Changing a minibinder against an inosine monophosphate cyclohydrolase-like protein

The target is a bacterial inosine monophosphate cyclohydrolase-like domain-containing protein.

Target sequence: MTTRAAQAERYLNSLKENVYPGRGIVIGQTPDGSKLVQVYWIMGRSENSRNRVFIQEDNGFLRTEAKDPAKLTDPSLIIYYPVKHLGGAHIVTNGDQTDTIHEALQQGGTFESALASRTYEPDAPNFTPRISGLVDLADEQFAYKLSILKSSGNTEDQTLRYTFTYEKALPGYGHCIHTYAGDGNPLPSFQGEPQLVPLANDAQTIAETYWNALNEENRISLLVKTISLETAEAELLVINKE

Starting binder, the first parent sequence: RPALELEPMPDGSYALSYLHPPPNFRPILREALRIMRALQAQGYASSESSETDDGRKYVVFTLRPREAR

Folding the sequences together gives this model.
Amino acid sequence: MTTRAAQAERYLNSLKENVYPGRGIVIGQTPDGSKLVQVYWIMGRSENSRNRVFIQEDNGFLRTEAKDPAKLTDPSLIIYYPVKHLGGAHIVTNGDQTDTIHEALQQGGTFESALASRTYEPDAPNFTPRISGLVDLADEQFAYKLSILKSSGNTEDQTLRYTFTYEKALPGYGHCIHTYAGDGNPLPSFQGEPQLVPLANDAQTIAETYWNALNEENRISLLVKTISLETAEAELLVINKE
Amino acid sequence: RPALELEPMPDGSYALSYLHPPPNFRPILREALRIMRALQAQGYASSESSETDDGRKYVVFTLRPREAR
């Protein structure tokens, strides 16, 4: 087993032991090199946060929705689009900053310029990070980007802004970020840079690997998007908890 | 129908379309992006849709002048 393979497996195993990493993003490449992959999941510890489901739209966008509409108390906390695209640019985030990025791309802006206007969530004392990812097939200078917007020092003083630009994908691997280091009260923000994780060739195997890594009580929904580097075609696979 | 096409519309917008999947996708996507960015620099905003023409799927960017605030 290579050092890289052992590193990736160790982080995947740490996810299996983590009761509550919160929402998470993985972006990377299949082992055969033919596809880029986006994984996104949501987790919840409360009745309100668990009342969510992923809904695919015909245009390839994906939104969250209340699983039980009768229990919906605040749609702004539940309903957003984790996934949008514009041509060969594919966006994945944990919140309504998906729309901020999508609108900026429509107007000639960038991933970074869009995110400069956003910050962590207004949910003190957690200050939940906004995590975002981008694949852009038209841009050969990078394979993918990840971004973290988080509280600096668990205060309201300023936003710490990370952009991680991966110049090349690594076949069979991705990079993982998530909102929280783990469970807690308040929830501790994710620390450090994106962590190397393994990816399989087919979307079903990827989805099962990460779904089964997530804590069974707290997992809610997971998506896998594959984006063909040969044809530019994208496909979404969704798991919603029963 | 061409694999990549820019069509001026009567209302002053443009339709920029390309075949999906394109037969040589990276150069076609890069050229479409270059055209879109050129129009965006001239004050246009883009939106995306798709259409089917003779059994083939096209991605369509509609580029409209930005509205004044």
């Amino acid at each position: 087993m290579t050092t890289r393979a052992a590193q990736a497996e160790r982080y995947l195993n740490s996810l299996k032991e983590n009761v509550y990493p919160g929402r998470g993003i993985v972006i990377g490449q299949t082992p055969d090199g033919s596809k880029l992959v986006q994984v996104y999941w949501i987790m919840g510890r409360s009745e309100n946060s668990r009342n969510r489901v992923f809904i695919q739209e015909d245009n390839g966008f994906l939104r969250t929705e209340a699983k039980d509409p009768a229990k919906l108390t605040d749609p702004s906390l539940i309903i957003y689009y984790p996934v949008k695209h514009l041509g060969g640019a594919h966006i994945v985030t944990n919140g309504d900053q998906t729309d901020t990025i999508h609108e900026a791309l429509q107007q000639g802006g960038t991933f970074e310029s869009a995110l400069a206007s956003r910050t962590y969530e207004p949910d003190a004392p957690n200050f939940t990070p906004r995590i975002s990812g981008l694949v852009d097939l038209a841009d050969e200078q990078f394979a993918y980007k990840l971004s973290i917007l988080k509280s600096s020092g668990n205060t309201e003083d300023q936003t710490l802004r990370y952009t991680f630009t991966y110049e090349k994908a690594l076949p069979g691997y991705g990079h993982c970020i998530h909102t929280y280091a783990g469970d807690g009260n308040p929830l501790p923000s994710f620390q450090g840079e994106p962590q190397l994780v393994p990816l399989a060739n087919d979307a079903q195997t990827i989805a099962e690997t990460y779904w089964n890594a997530l804590n069974e009580e707290n997992r809610i929904s997971l998506l896998v998007k594959t984006i063909s580097l040969e044809t530019a075609e994208a496909e979404l696979l969704v798991i919603n908890k029963e | 129908r061409p694999a990549l096409e820019l069509e001026p519309m009567p209302d002053g917008s443009y339709a920029l379309s390309y075949l999906h999947p394109p037969p040589n996708f990276r150069p076609i996507l890069r050229e479409a992006l270059r055209i879109m960015r050129a129009l965006q620099a001239q004050g246009y905003a883009s939106s995306e849709s798709s259409e089917t023409d003779d059994g083939r799927k096209y991605v369509v960017f509609t580029l409209r002048p930005r509205e004044a605030r």

All structures and binding effects here are predicted by computation, not measured in a laboratory.

Problem 1. What follows from changing Glu48 to Lys in the binder's third strand?

Solution. The change is predicted to be deleterious and is dropped. Glu48 rests against target Leu86 and hydrogen-bonds to the backbone of target Gly87, whereas the lysine variant cannot be placed reliably. The site may need a hydrogen-bond acceptor, which lysine's side chain lacks.

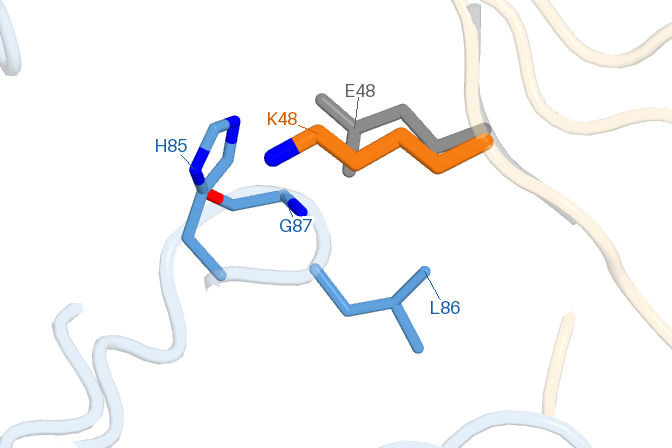
Binder Glu48 (old side chain, gray) to Lys (new, orange), overlaid on the parent's pose, with target His85, Leu86 and Gly87 (blue). Each close-up shows one of several predicted models, with close polar atoms joined by dashes; the text counts only contacts that most of the models share.

Problem 2. How does Arg37 to His, in the binder's first helix, fare?

Solution. The calculation disfavors it, so the parent sequence stays. Arg37 only grazes target Asp136, yet with histidine the binder's position becomes uncertain. Losing a positive charge near that aspartate may matter, though so slight a contact explains little.

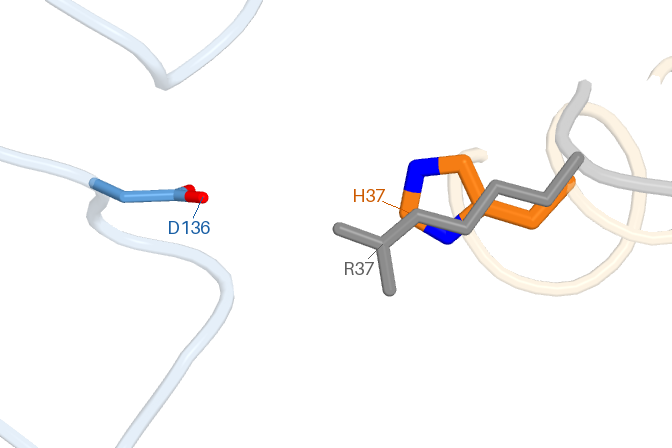
Binder Arg37 to His, with target Asp136.

Problem 3. What does Tyr18 to Glu do in the binder's second strand?

Solution. It is predicted to be deleterious, and Tyr18 is kept. Tyrosine brushes target Gly87 and Gly88, and the variant has no dependable binding geometry. Those light contacts hardly account for this; perhaps the ring supports the binder's own fold.

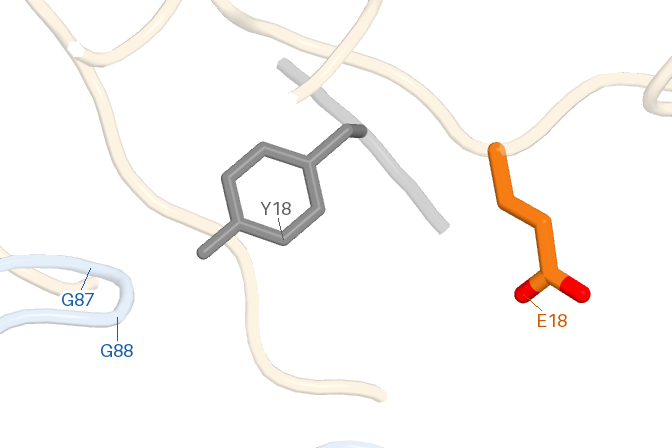
Binder Tyr18 to Glu, overlaid on the parent's pose, with target Gly87 and Gly88.

Problem 4. What is the effect of Arg26 to His in the binder's first helix?

Solution. This step is predicted to be neutral and is not carried forward. Arginine scarcely reaches target Leu229, while histidine hydrogen-bonds to its backbone, and binder Arg37 gains a salt bridge with target Asp136. However, binder Phe25 and Gln40 lose their packing against target Leu137 and Gln107, respectively. The gains and losses plausibly cancel.

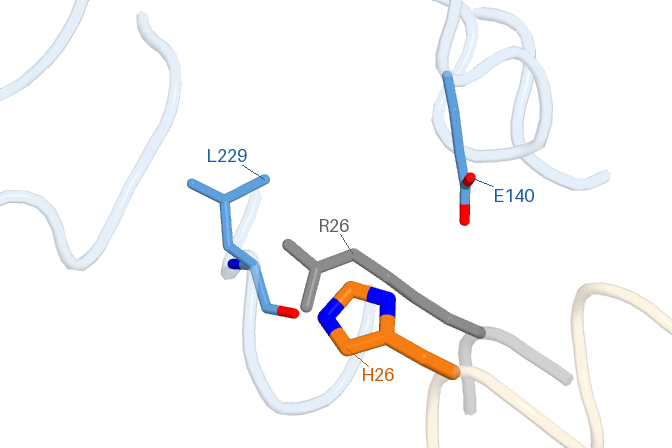
Binder Arg26 to His, with target Glu140 and Leu229.

Problem 5. How does the binder respond to Phe61 to Ile in its fourth strand?

Solution. The predicted effect is neutral, and Phe61 stays. The ring lies against target Leu86 and Gly87, whereas isoleucine makes no lasting target contact. A new hydrogen bond from binder Arg66 to target Gln107 may compensate, or the ring may contribute little.

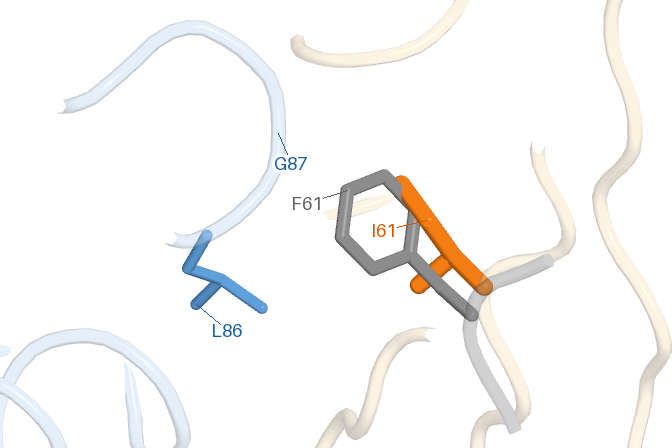
Binder Phe61 to Ile, with target Leu86 and Gly87.

Problem 6. What comes of changing binder Glu48 to Arg?

Solution. Arginine is disfavored by the calculation and set aside. Glutamate's contacts with target Leu86 and Gly87 give way to an uncertain placement. Like lysine, arginine is positive and donates hydrogen bonds, so it probably cannot replace an acceptor.

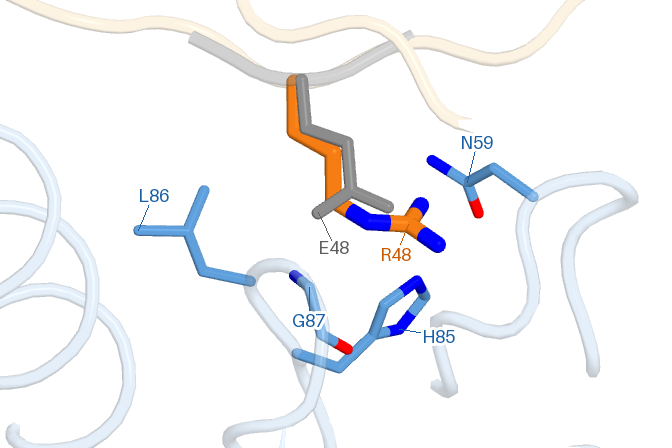
Binder Glu48 to Arg, overlaid on the parent's pose, with target Asn59, His85, Leu86 and Gly87.

Problem 7. What about binder Glu48 to Tyr?

Solution. Tyrosine is predicted to be deleterious, so Glu48 remains. Again no reliable complex emerges. Since tyrosine is uncharged, added positive charge cannot explain all three results. The likelier common cause is losing a carboxylate suited to the target backbone at Gly87.

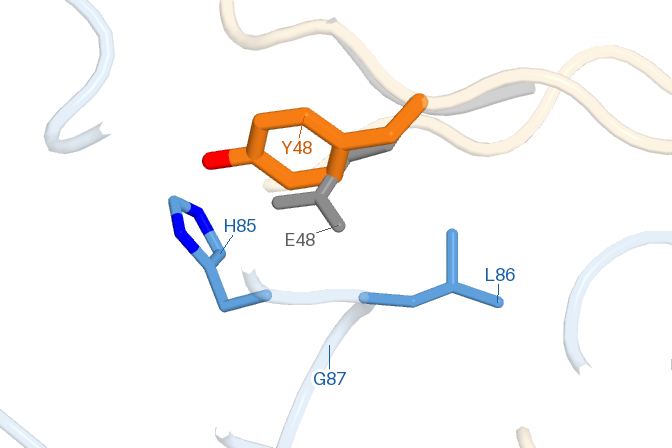
Binder Glu48 to Tyr, overlaid on the parent's pose, with target His85, Leu86 and Gly87.

Problem 8. How does Ser46 to Ala, in the binder's third strand, fare?

Solution. It is strongly favored by the calculation, and the variant becomes the parent sequence. Both residues hydrogen-bond to target Gln106 through their own backbone, and only serine's side-chain bond to the Gln106 backbone disappears. That loss does not explain the large gain. Possibly the hydroxyl costs more to strip of water than its bond repays, a cost a methyl group avoids.

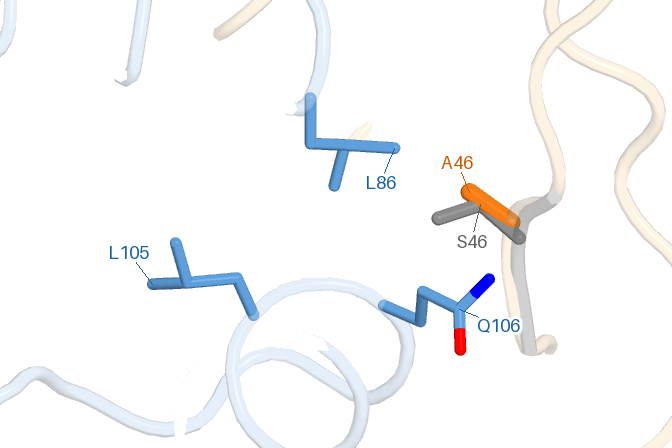
Binder Ser46 to Ala, with target Leu86, Leu105 and Gln106.

Problem 9. What does Leu29 to Val do in the binder's first helix?

Solution. The change is predicted to be deleterious and is discarded. Leucine sits against target Leu137, while the shorter valine merely skims target Ala232. Binder Arg26 also loses its hydrogen bond to the target Leu137 backbone, binder Gln40 its packing with target Gln107, and binder Ala46 a hydrogen bond to target Gln106. Leucine's reach seems to help seat the whole binder.

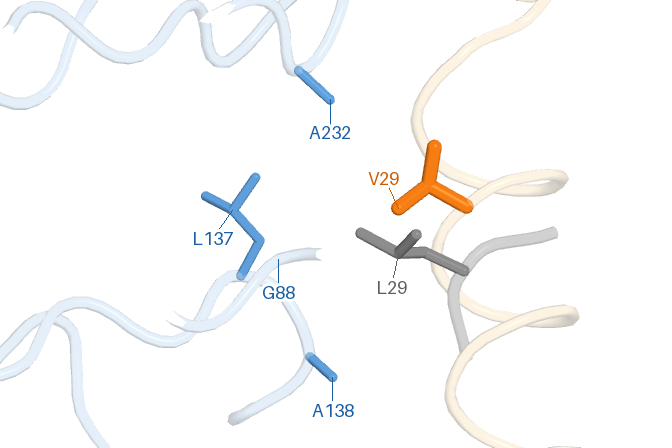
Binder Leu29 to Val, with target Gly88, Leu137, Ala138 and Ala232.

Problem 10. What follows from Tyr44 to Thr in the binder's third strand?

Solution. The calculation strongly disfavors it, and Tyr44 stays. Tyrosine has only a glancing contact with target Gln106, yet the variant cannot be positioned with confidence. The contacts leave so large a loss unexplained, though the ring may brace the strand carrying binder Ala46 and Glu48.

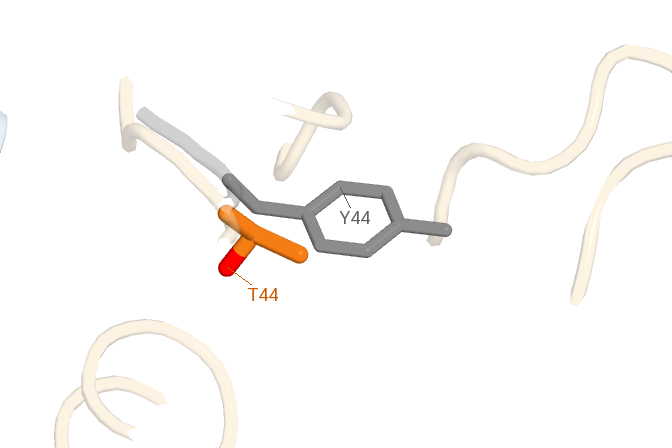
Binder Tyr44 to Thr, with no target residue near enough to draw.

Problem 11. What is the effect of Phe25 to Ala in the binder's first helix?

Solution. This change is predicted to be beneficial and joins Ala46 in the parent sequence. Phenylalanine spreads over target Leu137 and the loop from Leu229 to Ala232. Alanine keeps only target Thr231, but binder Leu29 now also meets target Ala138. Removing the bulky ring may let the helix settle more comfortably.

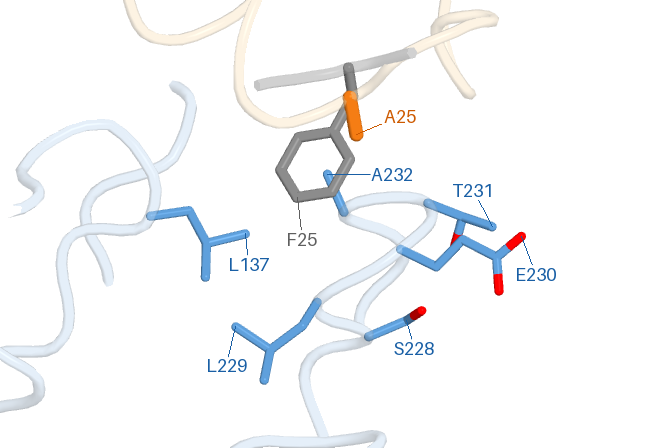
Binder Phe25 to Ala, with target Leu137 and Ser228 through Ala232.

Problem 12. What comes of changing binder Arg26 to Trp?

Solution. Tryptophan is disfavored by the calculation, so Arg26 remains. In this parent, arginine hydrogen-bonds to the target Leu137 backbone and leans on target Leu229. Tryptophan touches both but bonds to the Leu229 backbone instead. Binder Leu29 loses its packing with target Leu137 and Ala138, as does binder Arg30 with Ala138. Histidine makes the same bond without penalty in step 4, suggesting that the larger ring displaces its neighbors.

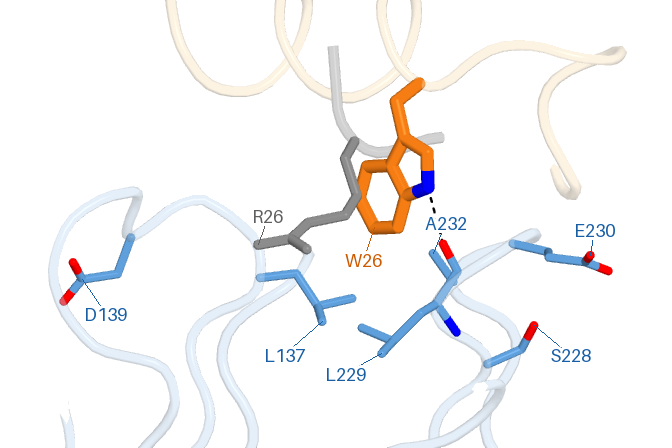
Binder Arg26 to Trp, with target residues including Leu137 and Leu229.

Problem 13. How does binder Arg37 to His fare in the current parent sequence?

Solution. Here it is predicted to be neutral, and it is not adopted. Arginine now lies against target Gly108 and hydrogen-bonds to the target Gly109 backbone, while histidine holds no persistent contact. The contacts do not explain the contrast with step 2; perhaps Ala25 and Ala46 make the binder less dependent on this arginine.

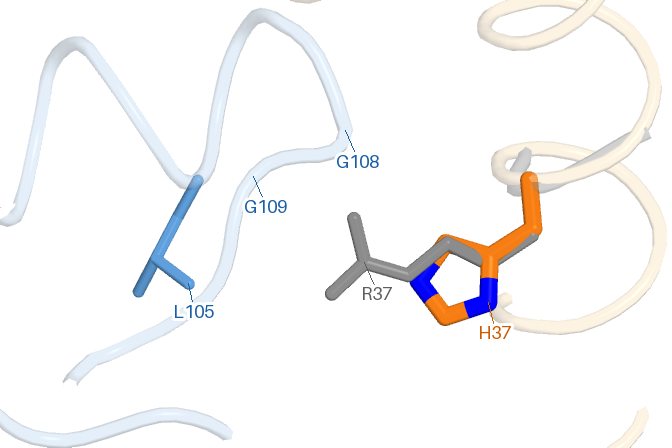
Binder Arg37 to His, with target Leu105, Gly108 and Gly109.

Problem 14. What does Pro21 to Gly do in the loop before the binder's first helix?

Solution. The calculation favors it, and Gly21 enters the parent sequence. Proline presses against target Thr231 and Glu233, which glycine hardly reaches. In exchange, binder Asn24 and Ala25 gain backbone-to-backbone hydrogen bonds with target Glu230. Glycine's flexibility probably lets the two backbones align.

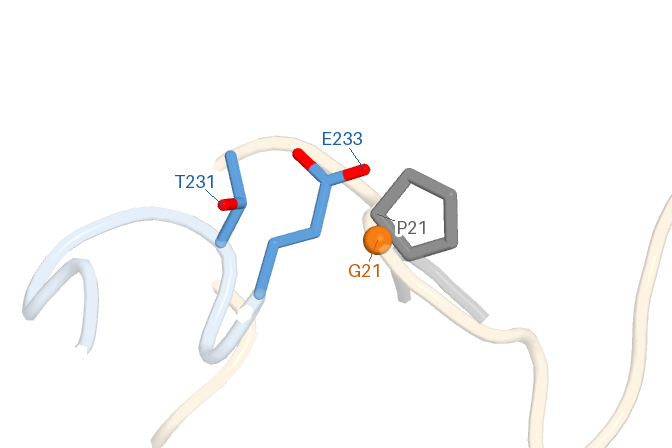
Binder Pro21 to Gly, with target Thr231 and Glu233.

Problem 15. How does the binder respond to Ser47 to Thr in its third strand?

Solution. The step is predicted to be neutral, leaving the parent sequence unchanged. Either residue only brushes target Gln106, so the added methyl group apparently matters little. The backbone of binder Asn24 gains a further hydrogen bond to target Glu230, without evident benefit.

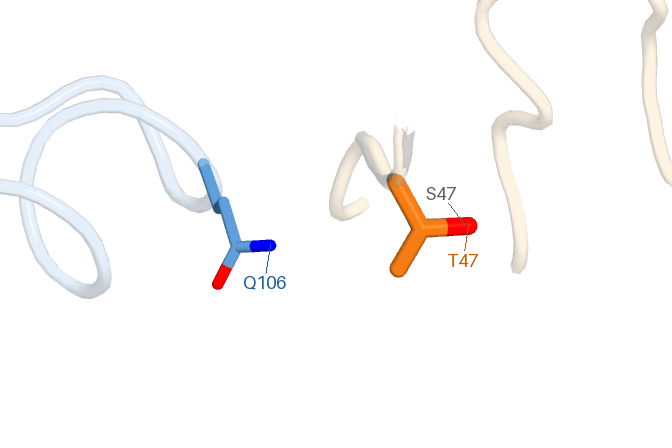
Binder Ser47 to Thr, with target Gln106.

The best design combines Pro21 to Gly, Phe25 to Ala and Ser46 to Ala. The calculation strongly favors it over the start and models its interface with confidence.

Final binder: RPALELEPMPDGSYALSYLHGPPNARPILREALRIMRALQAQGYAASESSETDDGRKYVVFTLRPREAR

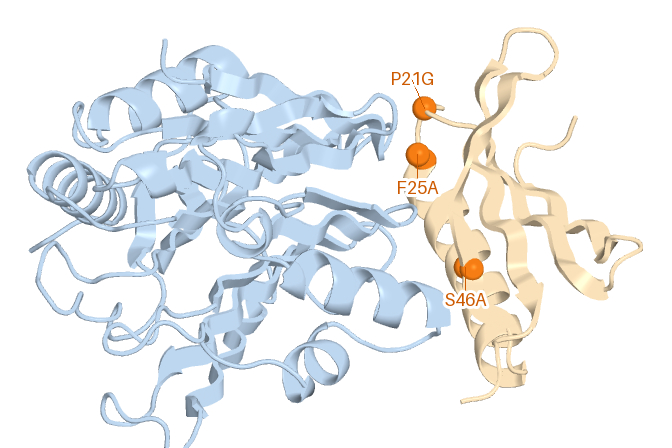
The final complex, with the target pale blue, the binder pale orange and side chains that differ from the start as orange spheres.

Against this target, the predictions favor small binder residues where backbones meet: Ala46 at target Gln106, and Ala25, preceded by a flexible Gly21, at target Glu230. They also favor a carboxylate at binder position 48, hydrogen-bonding to target His85 and Gly87, and leucine's hydrophobic reach at position 29, against target Leu137 and Ala138. Binder Arg30 forms a salt bridge with target Glu140, and binder Gln40 bonds to the target backbone at Leu105 and Gln106, though neither is varied here.

In the binder, the predictions argue against Lys, Arg or Tyr at 48, Val at 29, Trp at 26, Glu at 18 and especially Thr at 44. They tolerate His26, Thr47 and Ile61, while the effect of His37 depends on the surrounding sequence.